Scientist: The starting design is a nanobody against a STAS domain-containing protein from Streptomyces.

The target sequence is MGTRIALSPGGRAATLTVDSDIDDRARPGIESAAARLPFTVRYLTLDLARVDFVDSSLLHVLRTVDLSVSGRGGLLRVRGLRPQPSRLLTLAADLWPEARWQAYAATAGSN

The nanobody sequence is QVQLQESGGGLVQPGGSLRLSCAASGTNVKLTIMGWYRQAPGKERELVASIAGDVAIRYAESVEGRFTISRDNVKNTLYLQMNSLKPEDTAMYYCRDPLRDSWGQGTQVTVSS

Modelled complex:
């Protein structure tokens, strides 16, 4: 429940699908799933298409997962932002313009 | 459902200090984005300080170094410690949960000699 991983045939890309609200109860499972990804994974998509509600735990998750993927020279992308998660990221980008929140909001909003 | 109640405002001399409190219910200050805003007479409401969990804090340039935002997660309360107060800090101060677009009623801070 909550978090699923799918790997590409070559193992260089992965999709982490979240199936629950993102709050402090869901955060450890999402971060643990990302931490267990093979080192060969260079492109990680965080799929939030089924996530209706998030609190600031999403910002924590994005920071932690992005640091992990970036540390191996990879890229994190977010897909499928629903209105409330999109609003949280836009608000975070407005309040902290030097952080990466705008990049995630812009990429997912163009889906 | 979100209720925000500010307190701690008052009259203070320049250079003085005040601590504002915002007691929250219907939201969890640990887990949401919270902010302090202020509105001086004849001016638009402006951001003073914001906090998102333990991942981010930001201050308006005019208050940086003088004001400190913090929270008590047990009491579910947001704080604004205001030091070295200036007449320009005179305003109604509001606590806000911007994700839920919820505001408190405000508390008046008046800095006057």
């Amino acid at each position: 429940m909550g978090t699923r991983i799918a790997l590409s045939p070559g193992g260089r890309a992965a999709t982490l699908t979240v199936d629950s609200d993102i709050d402090d109860r869901a955060r450890p499972g999402i971060e643990s799933a990302a931490a267990r990804l093979p080192f060969t994974v260079r492109y990680l998509t965080l799929d939030l298409a089924r996530v209706d509600f998030v609190d600031s735990s999403l910002l924590h998750v994005l920071r932690t997962v992005d640091l992990s993927v970036s540390g191996r020279g990879g890229l994190l992308r977010v897909r499928g932002l629903r209105p409330q998660p999109s609003r949280l990221l836009t608000l975070a980008a407005d309040l902290w313009p030097e952080a990466r929140w705008q990049a995630y909001a812009a990429t997912a909003g163009s889906n | 459902q979100v209720q925000l109640q500010e307190s701690g405002g008052g009259l203070v001399q320049p250079g003085g200090s005040l601590r504002l409190s915002c007691a929250a219910s219907g939201t969890n200050v640990k887990l949401t984005i919270m902010g302090w805003y202020r509105q001086a007479p004849g001016k638009e409401r402006e951001l003073v300080a914001s906090i998102a969990g333990d991942v981010a804090i930001r201050y308006a340039e005019s208050v940086e170094g003088r004001f400190t935002i913090s929270r008590d997660n047990v009491k579910n309360t947001l704080y604004l410690q205001m030091n070295s107060l200036k007449p320009e800090d005179t305003a109604m101060y509001y606590c806000r949960d911007p994700l839920r677009d919820s505001w408190g009623q405000g508390t008046q801070v008046t800095v006057s000699s």

How does it sit?

Colleague: Its three CDR loops meet a largely helical surface. Numbering sequentially along each chain, CDR1 reaches the target's D24, D55 and S56. CDR2 lies against the target's L59, H60, R63 and the stretch from L95 to E98, while CDR3 touches the target's L88 and L91. All structures and outcomes here are computed, and no affinity is measured.

Scientist: Take S50T in the nanobody's CDR2. The serine rests against the target's L95 and W96.

Colleague: Predicted affinity is essentially unchanged. Threonine touches the same pair, so an extra methyl group seems to fit, though the nanobody's R58 loses contact with the target's P97. The starting design remains the parent, the design on which each mutant is built and against which it is judged.

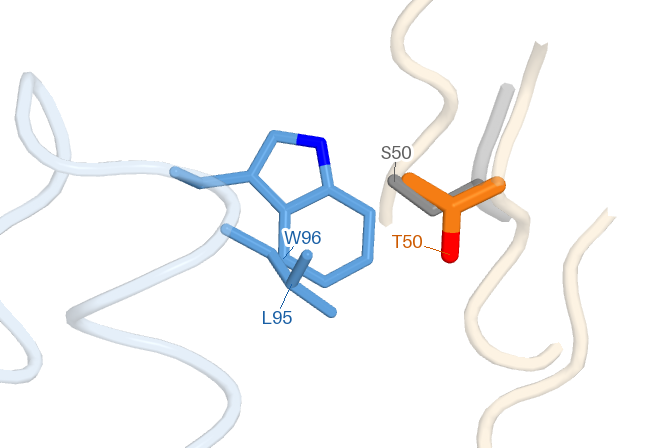
S50T beside the target's L95 and W96, with the old side chain gray, the new one orange and target residues blue. Each close-up shows one of several predicted models, with close polar atoms joined by dashes; the text counts only contacts that most of the models share.

Scientist: What about S50R, at that same serine?

Colleague: It comes out far behind in the prediction, and no reliable pose emerges. A long, charged side chain is probably hard to accommodate against leucine and tryptophan.

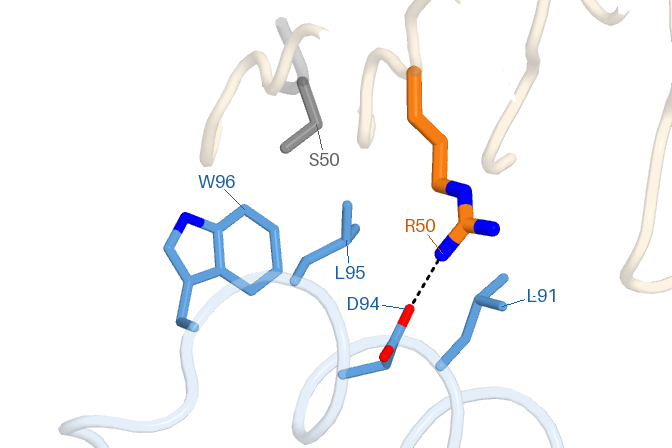
S50R with the target's L91, D94, L95 and W96.

Scientist: Also in CDR2, R58 lies against the target's W96 and P97 and forms a salt bridge with its E98. What does R58K do?

Colleague: Predicted affinity falls, and the mutant cannot be placed with confidence. Lysine keeps the charge, so the difference may lie in arginine's flat guanidinium group, which can lie along a ring and donate several hydrogen bonds.

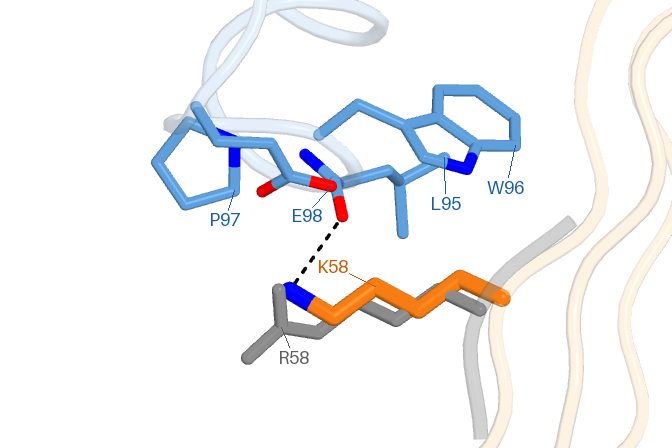
R58K with the target's L95, W96, P97 and E98.

Scientist: In CDR1, L31 touches the target's D24 and D55, with backbone hydrogen bonds to its S56. How does L31E fare?

Colleague: It comes out about level in the prediction, so the parent stays. Glutamate keeps the D55 contact and the S56 bonds, but brings negative charge close to both aspartates. That should be repulsive, and the contacts don't explain why it is tolerated.

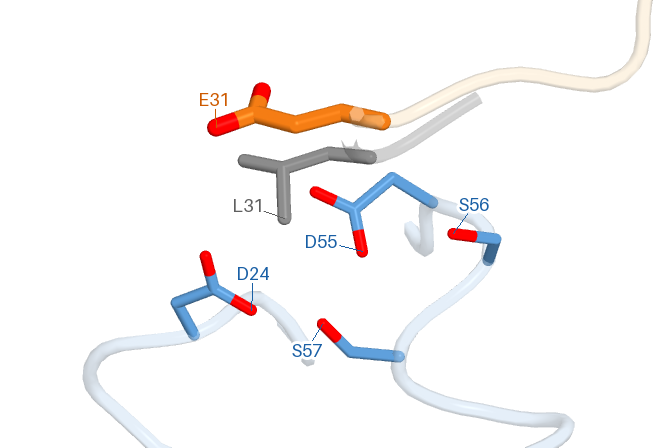
L31E with the target's D24, D55, S56 and S57.

Scientist: In CDR3, P98 touches the target's L91. And P98Y?

Colleague: This mutant outperforms the parent in silico and takes its place. Tyrosine reaches both L91 and L95 on the target, and its broad ring plausibly covers more of that hydrophobic surface. The gain comes even though the nanobody's S50 loses touch with L95 and its V55 loses a backbone hydrogen bond to the target's R63.

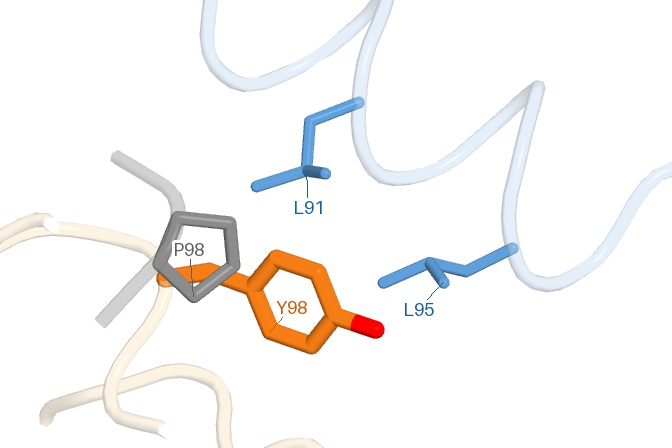
P98Y beside the target's L91 and L95.

Scientist: With that tyrosine now on the two leucines, what happens with Y98D?

Colleague: It is predicted to bind more weakly. Aspartate hardly reaches either leucine, and a short, charged group is probably a poor cover for them. Other contacts shift too, including the loss of a hydrogen bond from the nanobody's D54 to the target's H60.

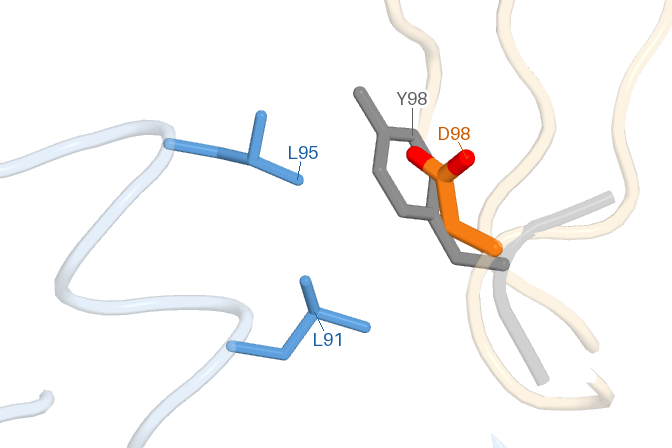
Y98D beside the target's L91 and L95.

Scientist: Back to L31, next to the target's two aspartates and bonded to its S56. What about L31N?

Colleague: Predicted affinity rises, and this becomes the parent, carrying both N31 and Y98. Asparagine keeps the D55 contact and the S56 bonds while adding a hydrogen bond to D24. A compact, neutral amide likely suits this acidic spot because it can donate to a carboxylate, which leucine's side chain cannot.

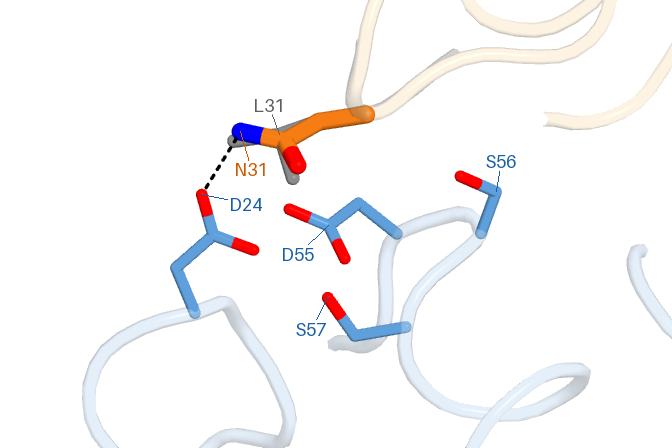
L31N with the target's D24, D55, S56 and S57.

Scientist: How about Y98E, again replacing the ring on the target's L91 and L95?

Colleague: It underperforms in silico. Glutamate is long enough to touch both leucines, but presumably offers them a poorer surface with its charged tip. The nanobody's N31 also loses its bond to the target's D24, and its L99 loses contact with the target's D55.

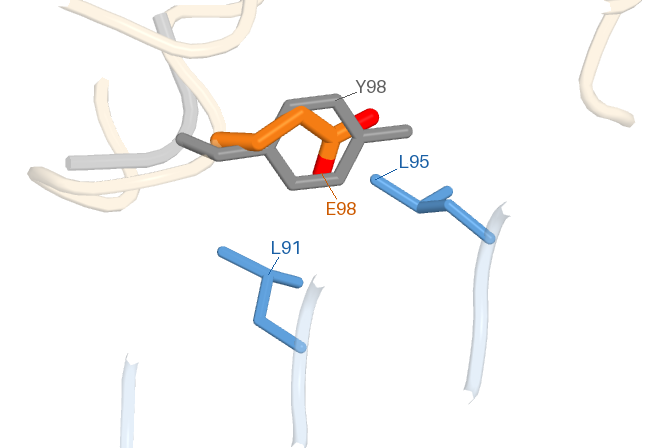
Y98E beside the target's L91 and L95.

Scientist: T32 in CDR1 has a backbone hydrogen bond with the target's S56. What does T32Y do?

Colleague: The mutant comes out behind in the prediction. Tyrosine lies against the target's F53 and D55, but the S56 bond is gone, and the nanobody's V55 no longer touches the target's R63. The large ring may shift the binder enough to outweigh the contacts gained.

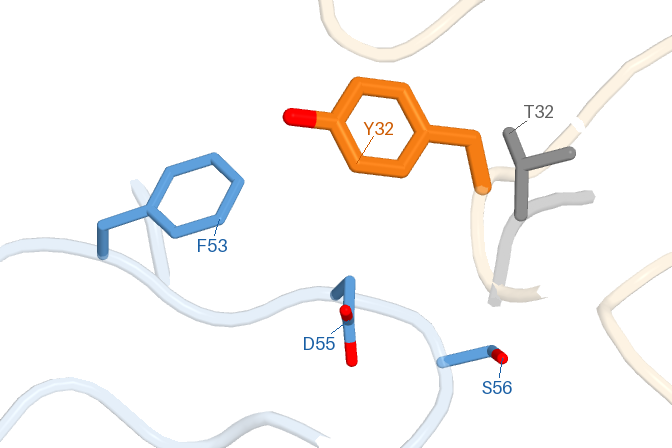
T32Y with the target's F53, D55 and S56.

Scientist: The nanobody's A56, in CDR2, rests on the target's W96. And A56G?

Colleague: Predicted affinity falls. Glycine only grazes W96, although the nanobody's I57 gains a backbone hydrogen bond to it. Alanine's methyl group probably supplies useful packing, and glycine may also loosen the loop.

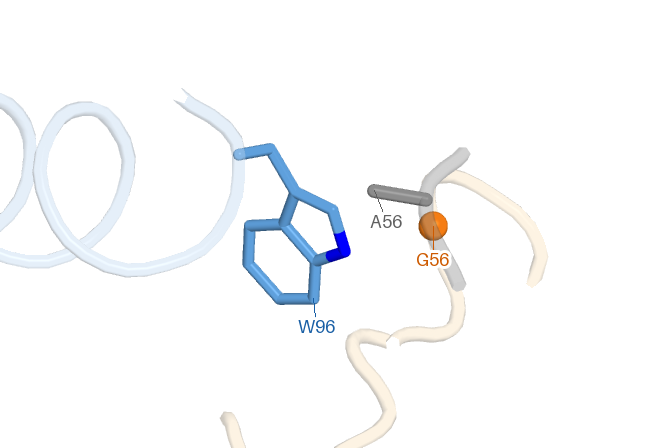
A56G beside the target's W96.

Scientist: What about T32S, at the threonine bonded to the target's S56?

Colleague: The prediction shows no real difference, and the parent keeps threonine. Serine makes little contact with S56, while the neighboring I33 gains a contact with the target's L88. The two may offset each other, and a small residue here seems easier to accommodate than tyrosine.

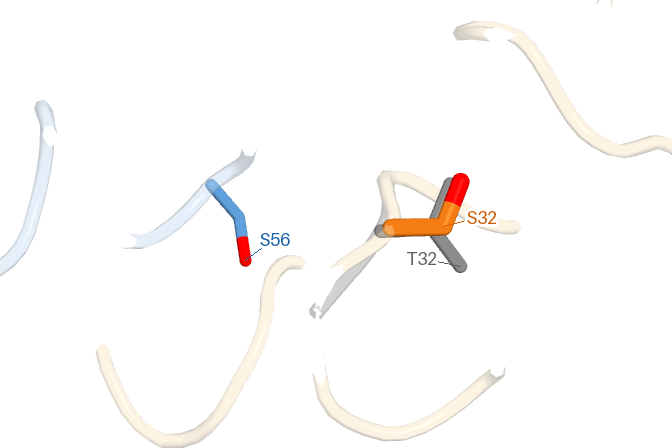
T32S beside the target's S56.

Scientist: N31 hydrogen-bonds to the target's D24 and S56 and touches its D55. How does N31H compare?

Colleague: It is predicted to bind more weakly. Yet histidine keeps all those interactions and also presses against D24, so the contacts don't account for the drop. A bond to D24 is apparently not sufficient, and asparagine's size or geometry may matter too.

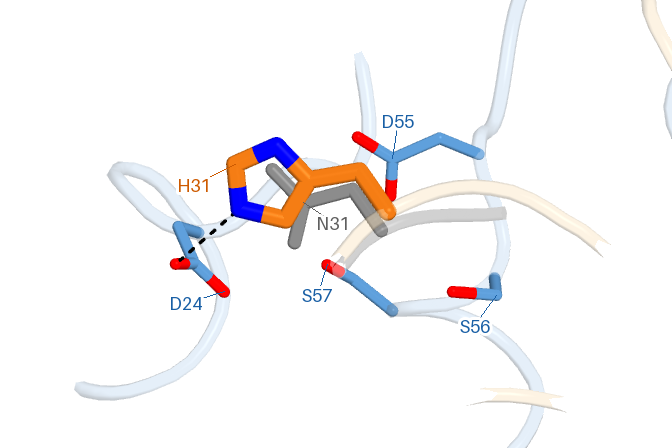
N31H with the target's D24, D55, S56 and S57.

Scientist: In this parent, S50 touches only the target's W96. What happens with S50L?

Colleague: Predicted affinity falls sharply. Leucine touches both L95 and W96 on the target, but the nanobody's V55 loses contact with the target's R63. The chemistry looks well matched, so bulk is the likelier problem, perhaps nudging CDR2 out of place.

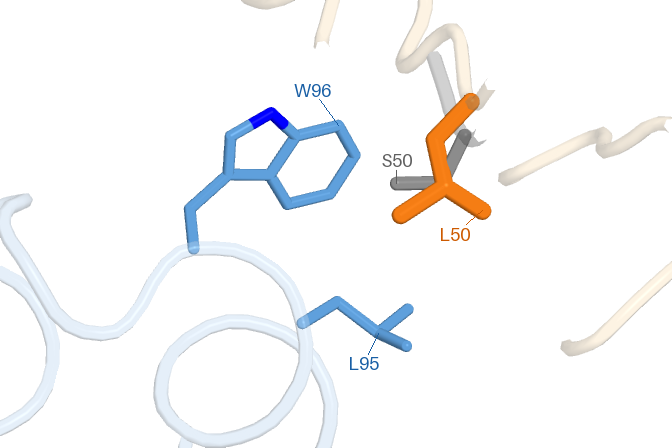
S50L beside the target's L95 and W96.

Scientist: And S50D, for the same serine against W96?

Colleague: It underperforms badly in silico, with no dependable pose. Aspartate is fairly small, so I suspect the cost of burying a charge beside hydrophobic residues.

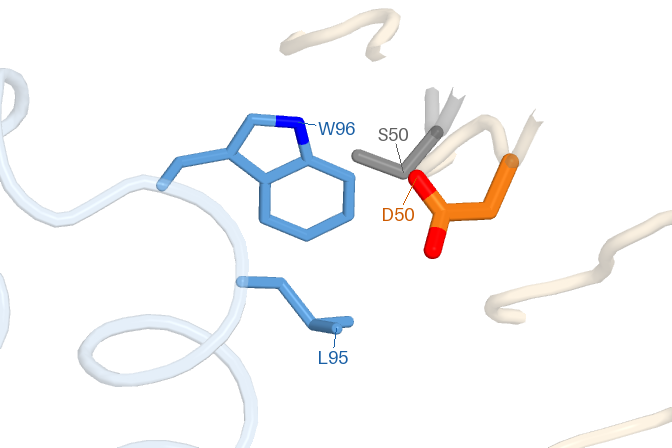
S50D beside the target's L95 and W96.

Scientist: The nanobody's V55, in CDR2, sits among the target's L59, H60, R63 and W101. What about V55S?

Colleague: That mutant is predicted to bind much more weakly. Serine makes a hydrogen bond to the backbone of H60, but valine's packing disappears. This spot appears to need nonpolar filling, for which the polar bond is a poor substitute.

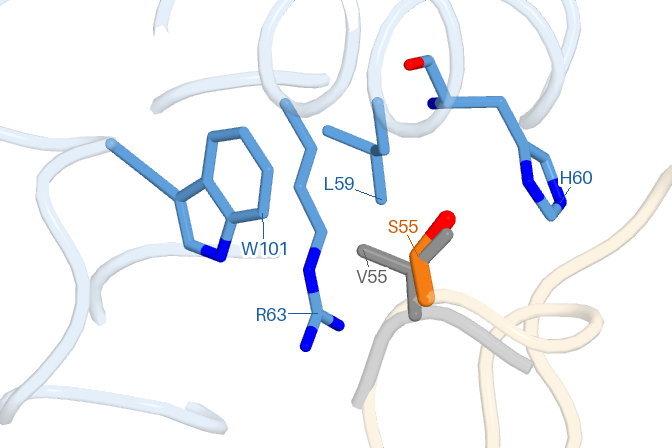
V55S with the target's L59, H60, R63 and W101.

Scientist: Returning to Y98 on the target's L91 and L95, how does Y98L do?

Colleague: It comes out behind in the prediction. Leucine touches both, so the contacts alone don't explain the loss. Since proline, aspartate and glutamate also trail tyrosine, I infer that its broad ring, or possibly its hydroxyl, offers something beyond simple hydrophobicity.

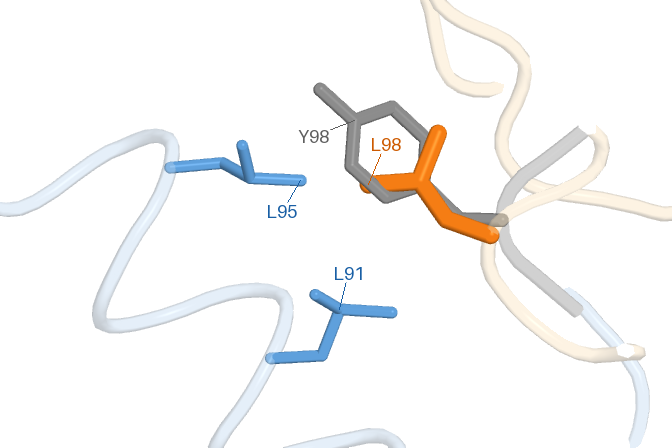
Y98L beside the target's L91 and L95.

Scientist: What does S50F do, replacing the serine next to the target's W96?

Colleague: Predicted affinity drops steeply, and the mutant has no trustworthy pose. Aromatic rings can pack well against tryptophan, but, as with leucine and arginine, there seems to be too little room.

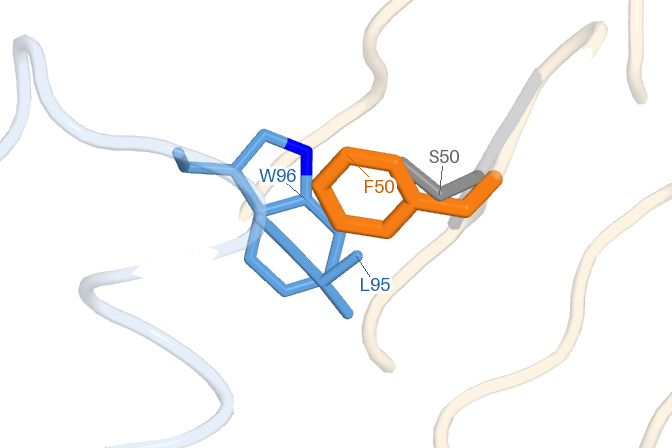
S50F laid onto the parent's pose, with the target's L95 and W96.

Scientist: A52 in CDR2 also rests on the target's W96. And A52Y?

Colleague: It lands far behind the parent in the prediction, without a convincing placement. Alanine probably lets the loop lie close to W96, where a tyrosine would crowd it.

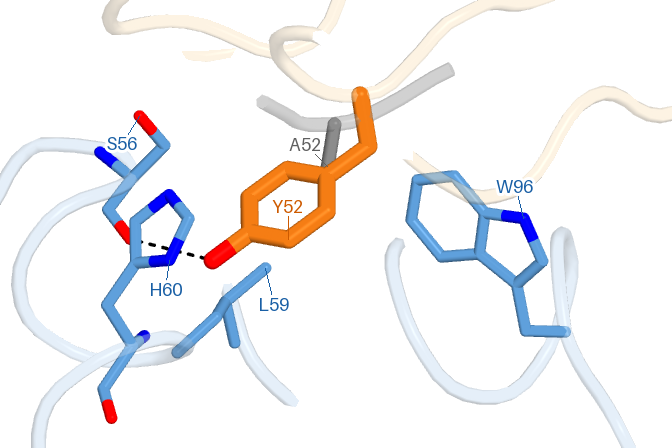
A52Y with the target's S56, L59, H60 and W96.

Scientist: Which design is best overall?

Colleague: The one carrying P98Y and L31N. It far outperforms the starting design in silico, although its modelled interface is only moderately confident.

Its sequence is QVQLQESGGGLVQPGGSLRLSCAASGTNVKNTIMGWYRQAPGKERELVASIAGDVAIRYAESVEGRFTISRDNVKNTLYLQMNSLKPEDTAMYYCRDYLRDSWGQGTQVTVSS

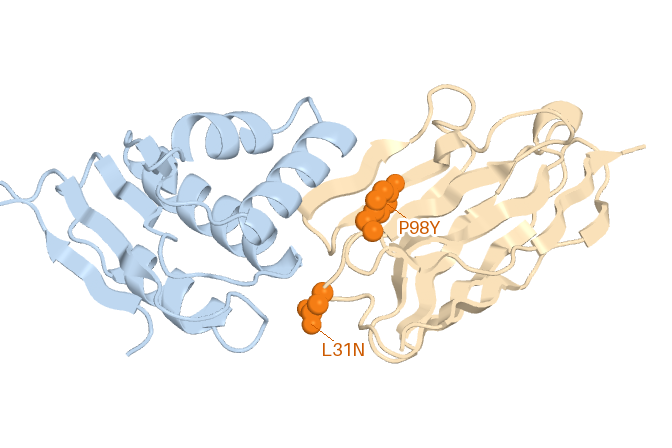
The whole final complex, with the target pale blue, the binder pale orange and the side chains that differ from the start as orange spheres.

Scientist: So what does this target want from a binder?

Colleague: The predictions favor small binder residues around the target's W96: serine or threonine at 50, and alanine at 52 and 56. Beside them, they favor arginine at 58, along the target's W96 and P97. On the target's other hydrophobic surfaces, they prefer valine at 55, against L59 and W101, and tyrosine at 98, across L91 and L95. Near the target's D24, D55 and S56, they favor asparagine at 31 and a small hydroxyl-bearing residue at 32. In the final model, the binder's K30 and D54 also form salt bridges with the target's D24 and R63 respectively, though no mutant tests them.

The predictions count most heavily against bulk or charge at binder position 50, a large ring at 52 and serine at 55. They also disfavor histidine at 31, tyrosine at 32, glycine at 56, lysine at 58, and an acid or leucine in place of the tyrosine at 98.